The starting design was a 71-residue minibinder that sat against a cupin type-2 domain-containing protein from Bacillota, using two helices and their nearby loops. Every structure and binding effect described here was predicted by computation, and none was measured.

Target sequence: MAFIEPNPIQATNKADGNGTITIVKLLTPAELDGKCDMYAKVIIPPLCSIGVHEHHGNTETYHILSGTALYNDNGQEVTIGAGTTTFCPDGEKHGIANPSKTEDLVFMALIIKK

Starting binder sequence: QRPIERKYRMRFLVRNPAGEERIIDAEAWSTKDEENVRLDIRLQVAALLEEGAKDDDDFILLSAELIGVRQ

Predicted starting complex, target first:
């Protein structure tokens, strides 16, 4: 039985986004085992964002836990909420913003290699 | 190495708590490209407040147009 201590880090203006977000990494490189680049819970405060970015050699999935997101899928914008799962394939781009003035946006992020 | 700043004219549909709608145009400088300006809700809110929108107004960004560049 193994319990892994969450590792919160902060990122400011990630991918030319806005504000400071918290990325709570749930697995270390040892547990990721060369299969995934990240498994994390992400917290985006009101009016903050991760800018549009492209994936190279990996894919990224978000699963929204709470709040509302303005999600950019290869230039098309859509508003999504809790229970939505997004998938950004290798070679494609996405971004995500919290349009709320008052509530955090919280989602799980998984980056799979290749 | 010098940051390029881009001036955007943004057009908003703004709705007050009573449900009354109006069009507001606002301008802002940003280092972001158009795609990331469309995701920059904080920039959009600040530009709207400068044009007299209120904190309790809702809005939808209708367009963002590049109208200038500086270094």
């Amino acid at each position: 039985m193994a319990f892994i201590e969450p590792n919160p880090i902060q990122a400011t203006n990630k991918a030319d986004g806005n504000g400071t977000i918290t990325i709570v990494k749930l697995l270390t490189p040892a547990e990721l085992d060369g299969k995934c680049d990240m498994y994390a819970k992400v917290i985006i405060p009101p009016l903050c964002s991760i800018g549009v970015h492209e994936h190279h050699g990996n894919t990224e999935t978000y699963h929204i836990l709470s709040g509302t997101a303005l999600y950019n899928d290869n230039g098309q914008e859509v508003t999504i909420g809790a229970g939505t799962t997004t998938f950004c394939p290798d070679g494609e781009k996405h971004g995500i913003a919290n349009p709320s003035k008052t509530e955090d946006l919280v989602f799980m992020a998984l980056i799979i290699k290749k | 190495q010098r940051p390029i700043e881009r001036k955007y004219r943004m057009r908003f549909l703004v709705r007050n708590p009573a449900g009354e709608e109006r069009i507001i145009d606002a301008e802002a400088w940003s280092t972001k490209d158009e795609e990331n300006v469309r995701l920059d809700i904080r920039l959009q809110v600040a530009a709207l407040l400068e044009e007299g929108a209120k904190d309790d107004d809702d809005f939808i960004l209708l367009s963002a147009e590049l109208i200038g560049v500086r270094q």

On the binder's first helix, Leu39 lay across the target's strand residues Leu70, Asn72, Gly95 and Ala97. Binder Asn36 rested on target Gly51 and hydrogen-bonded to the backbone of target Val52, while binder Glu35 and Arg38 formed salt bridges with target Lys93 and Glu77, respectively. On the second helix, Ile41 met target Leu47 and Pro99, and Arg42 met target Asn18. From the binder's loops, Lys32 leaned on target Asp16 and Gly17, and Asp55 and Asp57 made backbone hydrogen bonds with target Lys101. Each new design altered the best binder so far, called the incumbent.

The first design, Ile41→Leu, was predicted to bind far worse. Isoleucine had fitted against target Leu47 and Pro99, but with leucine the binder could not be placed reliably. The two side chains are similarly hydrophobic, so their different branching probably mattered in this sequence.

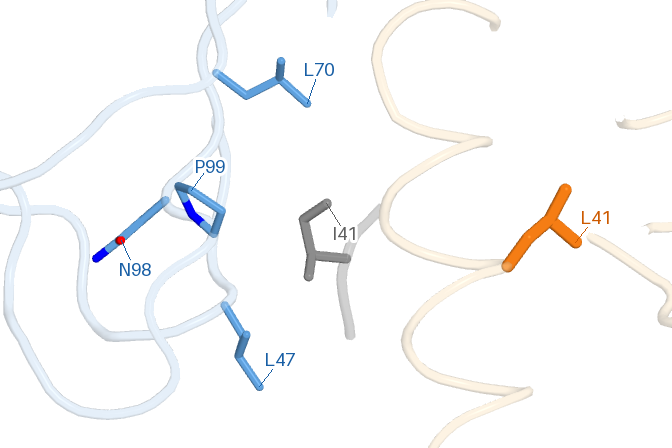
Ile41→Leu overlaid on the earlier pose, with the old side chain gray, the new one orange, and target Leu47, Leu70, Asn98 and Pro99 blue. Only one of the repeated predictions is pictured each time, with dashes for its possible hydrogen bonds; the text goes by what most predictions agree on, which may be fewer bonds.

Asp33→Arg gave a predicted gain and became the incumbent. Aspartate in this loop had made no lasting target contact, whereas arginine grazed target Asp16. Exchanging a negative charge for a positive one near that acidic residue may have helped.

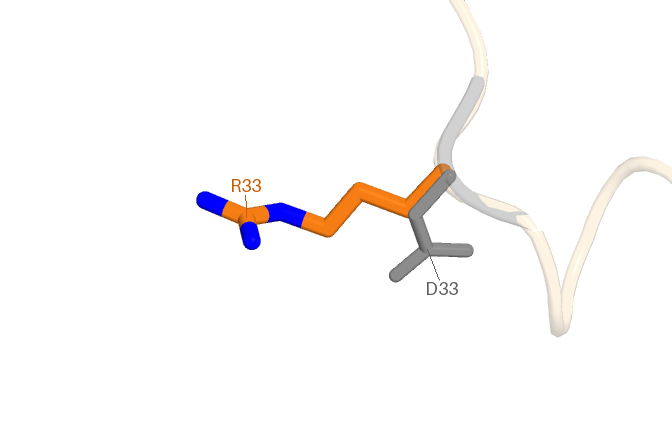
Asp33→Arg, with no target residue close enough to draw.

With Lys54→Arg, predicted binding was essentially unchanged, and the incumbent stayed. This loop position kept its positive charge, and neither side chain engaged the target steadily.

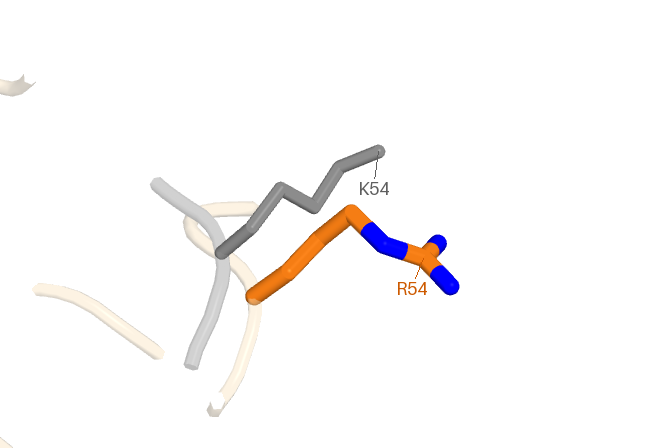
Lys54→Arg, with no target residue in view.

Asn36→Tyr caused a large predicted loss. In the incumbent, asparagine lay against target Gly51 and hydrogen-bonded to the backbone of target Ala15 and Val52. The tyrosine design had no dependable binding mode, suggesting that a bulky ring could not fit so close to the target's main chain.

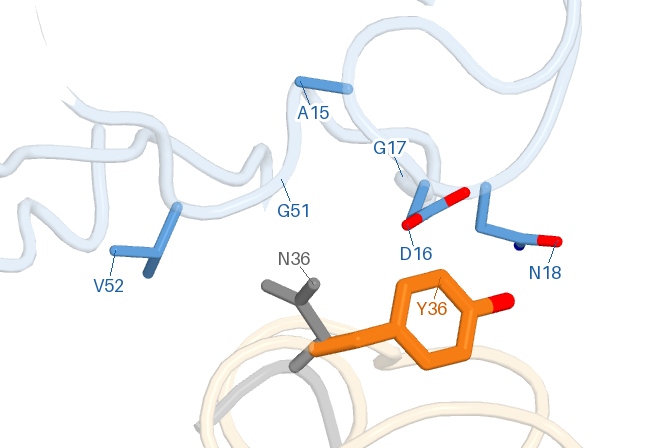
Asn36→Tyr among target Ala15, Asp16, Gly17, Asn18, Gly51 and Val52.

Ile41→Leu was then tried with Arg33 in place, and predicted affinity decreased sharply. Isoleucine's contacts with target Leu47 and Pro99 again gave way to an uncertain complex, so the substitution was dropped.

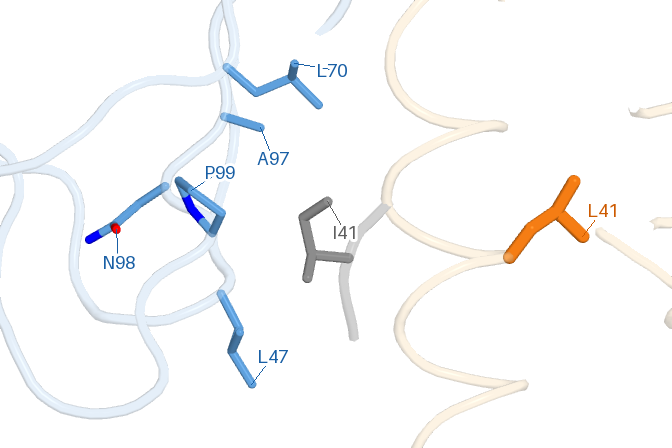
Ile41→Leu overlaid on the earlier pose, near target Leu47, Leu70, Ala97 and Pro99.

A design combining Lys32→Asn, Glu35→Leu and Asp40→Tyr was predicted to be highly damaging. Lys32 had lain against target Asp16 and Gly17, Glu35 had touched target Val52 and paired with target Lys93, and the loop residue Asp40 had brushed target Asn18. No trustworthy arrangement emerged afterward. Leucine cannot keep the salt bridge, but any of the substitutions could have been responsible.

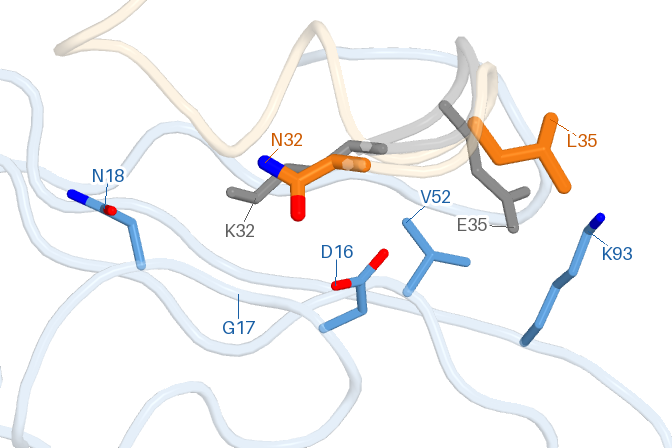
Lys32→Asn and Glu35→Leu overlaid on the earlier pose, beside target Asp16, Gly17, Asn18, Val52 and Lys93.

Gln44→Met, on the second helix, was predicted to be tolerated without benefit and was not kept. Neither residue held a contact with the target. Binder Lys32 and Asp40 gained hydrogen bonds to target Asn18, showing that extra modelled contacts need not improve a design.

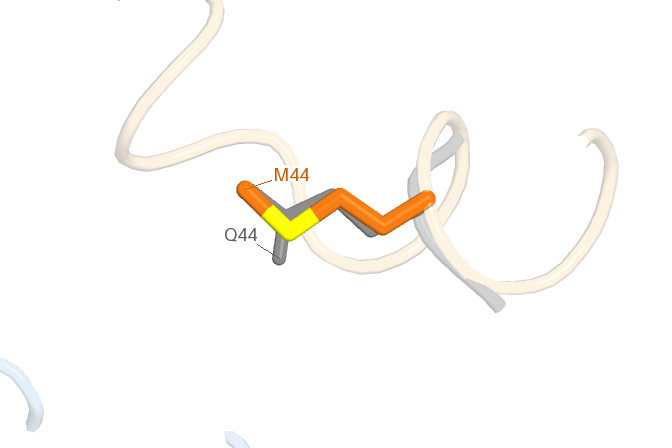
Gln44→Met, with no target residue near enough to show.

Predicted binding was much weaker with Asn36→Val. The binder lost its well-defined placement near target Gly51. Valine is compact, but its side chain cannot hydrogen-bond to the backbone of target Ala15 and Val52, so modest size alone seemed insufficient here.

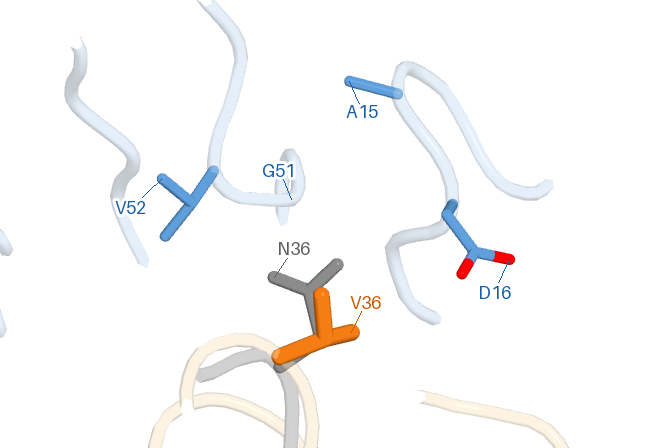
Asn36→Val beside target Ala15, Asp16, Gly51 and Val52.

Glu51→Lys left predicted affinity about level and was set aside. This second-helix position had no persistent target contact before or after, which may explain why even reversing its charge mattered little.

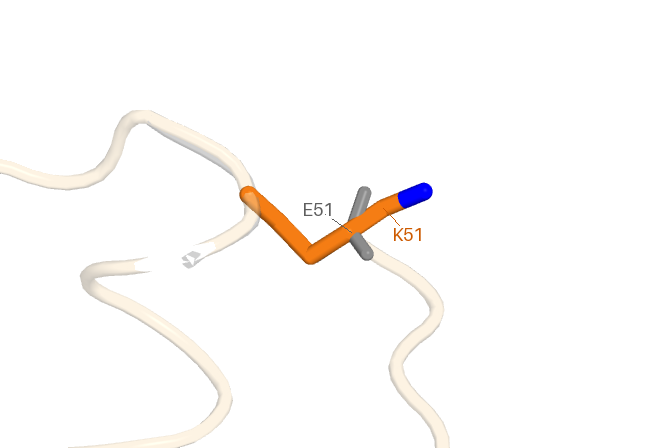
Glu51→Lys, with no target residue within drawing range.

The Asn36→Met design was predicted to bind far worse, and its position on the target was uncertain. Methionine is flexible, but flexibility apparently could not replace the amide's hydrogen bonds to the target backbone.

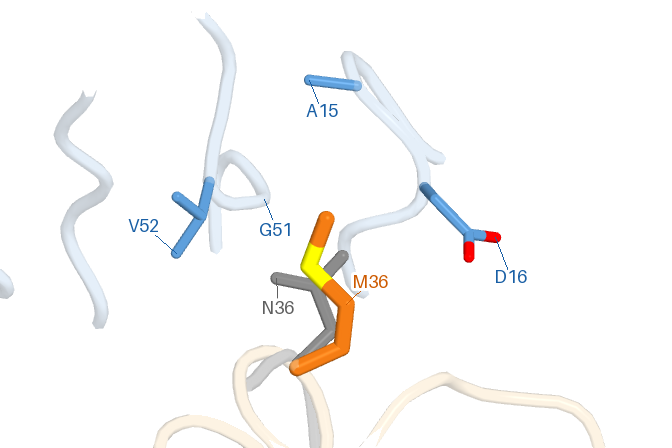
Asn36→Met near target Ala15, Asp16, Gly51 and Val52.

Asp57→Trp brought a steep predicted loss. The aspartate had only skimmed target Lys101 in the incumbent, yet the tryptophan design had no convincing bound structure. So light a contact does not explain the result, though the large ring may have disturbed the binder's own loop.

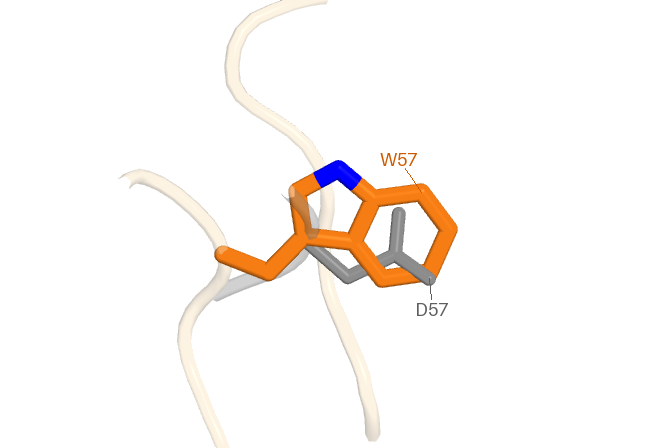
Asp57→Trp overlaid on the earlier pose, with no target residue close enough to appear.

Predicted affinity decreased with Asn36→Gln, though less severely than with tyrosine, valine or methionine. Glutamine kept the hydrogen bonds to the backbone of target Ala15 and Val52 and the contact with target Gly51. It also pressed against target Asp16 and Val52, while binder Lys32 lost touch with target Gly17. The amide probably preserved the binding mode, but the shorter asparagine appeared to fit better and was retained.

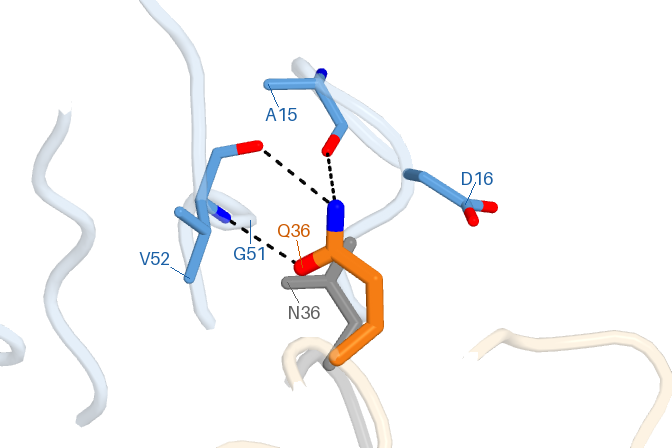
Asn36→Gln with target Ala15, Asp16, Gly51 and Val52.

Together, Ile41→Leu, Gln44→Met and Ala46→Glu were predicted to be advantageous, and all three entered the incumbent. Leu41 kept isoleucine's contacts with target Leu47 and Pro99, while positions 44 and 46 still had no steady partner on the target. Along the same helix, Arg42 gained a hydrogen bond to the backbone of target Pro46, and Val45 settled against target Leu47.

Leu41 alone had been very damaging in the predictions, and Met44 alone neutral. The combination may have seated the helix differently, but Glu46 was never tried alone and cannot be given the credit. A substitution's effect can depend on its neighbours.

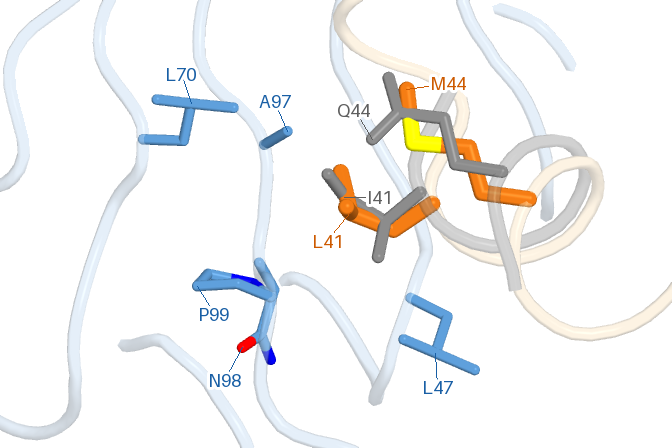
Ile41→Leu and Gln44→Met with target Leu47, Leu70, Ala97, Asn98 and Pro99.

With Glu34→Leu, predicted affinity increased, and this design became the incumbent. Neither side chain made a lasting target contact, so contacts do not explain the gain. Leucine might have steadied the first helix or removed an unfavorable charge.

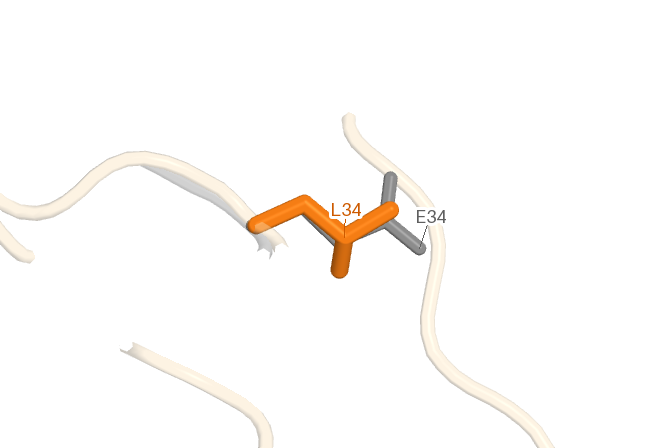
Glu34→Leu, with no target residue near enough to include.

The design carrying Ile4→Val, Leu39→Phe and Arg70→Glu was predicted to bind much worse. Binder positions 4, in a loop, and 70, in a strand, stayed out of steady contact. Phe39 kept leucine's contacts with target Leu70, Asn72, Gly95 and Ala97 and added target Ile96, but binder Arg38 no longer nestled against target Glu77. The larger ring may have shifted the helix, although its effect was not isolated.

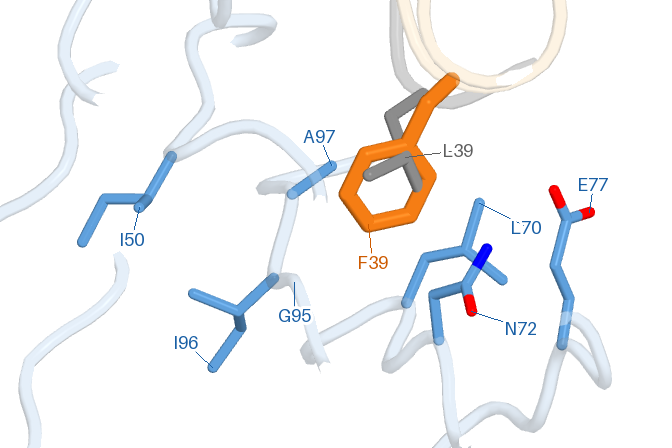
Leu39→Phe among target Leu70, Asn72, Glu77, Gly95, Ile96 and Ala97.

Combining Thr31→Ser, Leu39→Phe and Leu41→Ile made predicted binding far weaker. The loop residue Thr31 had lacked a stable target contact, whereas both leucines had sat in the interface, and the new design could not be positioned with confidence. Phe39 was again a suspect, but restoring isoleucine to the altered second helix, or changing the loop, could also have contributed.

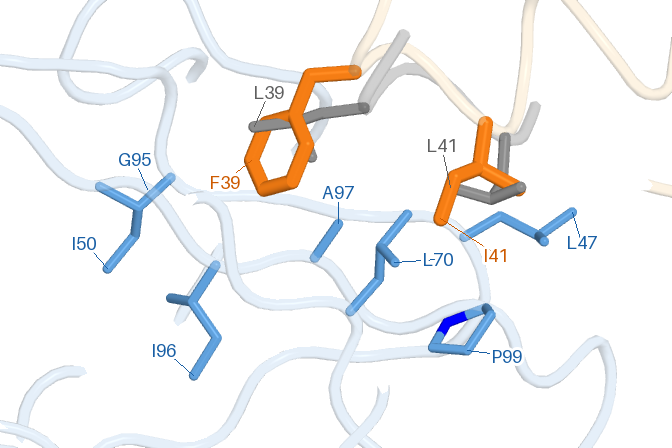
Leu39→Phe and Leu41→Ile near target Leu47, Ile50, Leu70, Ala97 and Pro99.

Leu39→Asp, Arg42→Met and Lys54→Ile together produced a large predicted loss, leaving no reliable complex. Leu39 had covered the patch around target Leu70, Arg42 had bonded to the backbone of target Pro46 and leaned on target Leu47, and Lys54 had just reached target Lys101. Placing a charge on a largely nonpolar patch and removing arginine's hydrogen-bonding group were both plausible costs, but they could not be separated.

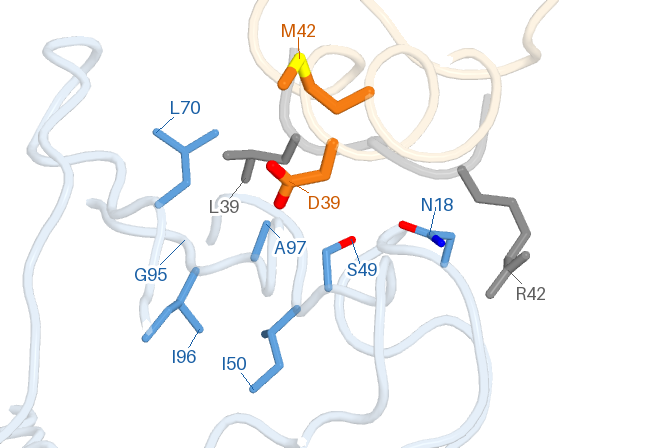
Leu39→Asp and Arg42→Met overlaid on the earlier pose, near target Asn18, Ser49, Ile50, Leu70 and Ala97.

The best design overall carried Asp33→Arg, Glu34→Leu, Ile41→Leu, Gln44→Met and Ala46→Glu. It was predicted to bind far better than the start, with a confidently modelled interface.

Final binder sequence: QRPIERKYRMRFLVRNPAGEERIIDAEAWSTKRLENVRLDLRLMVEALLEEGAKDDDDFILLSAELIGVRQ

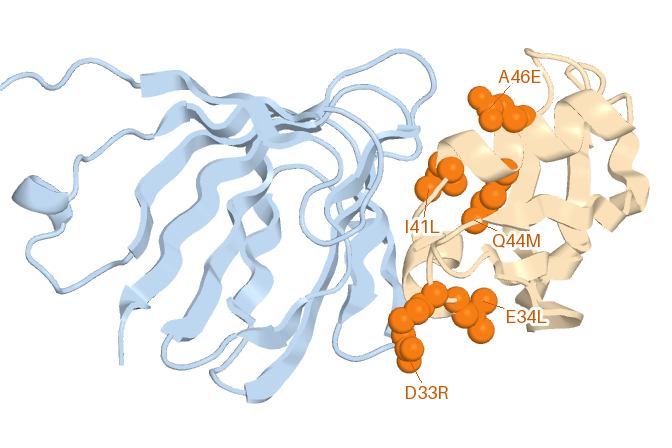
The whole final complex, with the target pale blue, the binder pale orange and the side chains that differ from the start as orange spheres.

The predictions favored a short amide at binder position 36, where asparagine could bond to the target backbone at Val52, and every replacement tried did worse. They favored keeping Leu39 on the target's strands, although phenylalanine and aspartate were tested only alongside other substitutions. Target Leu47 and Pro99 suited an aliphatic side chain at binder position 41: isoleucine in the original helix, or leucine when accompanied by Met44 and Glu46.

Around these positions, the best design kept salt bridges from binder Glu35 and Arg38 to target Lys93 and Glu77, and placed binder Arg42 and Val45 against target Leu47. Its loops held Lys32 and Asp40 along target Asp16 to Asn18, and Asp55 and Asp57 by target Lys101. The predictions also favored binder Arg33 and Leu34, both outside the main contacts. They argued against a longer or nonpolar side chain at binder position 36, tryptophan at 57, leucine at 41 on its own and, less certainly, bulk or charge at 39.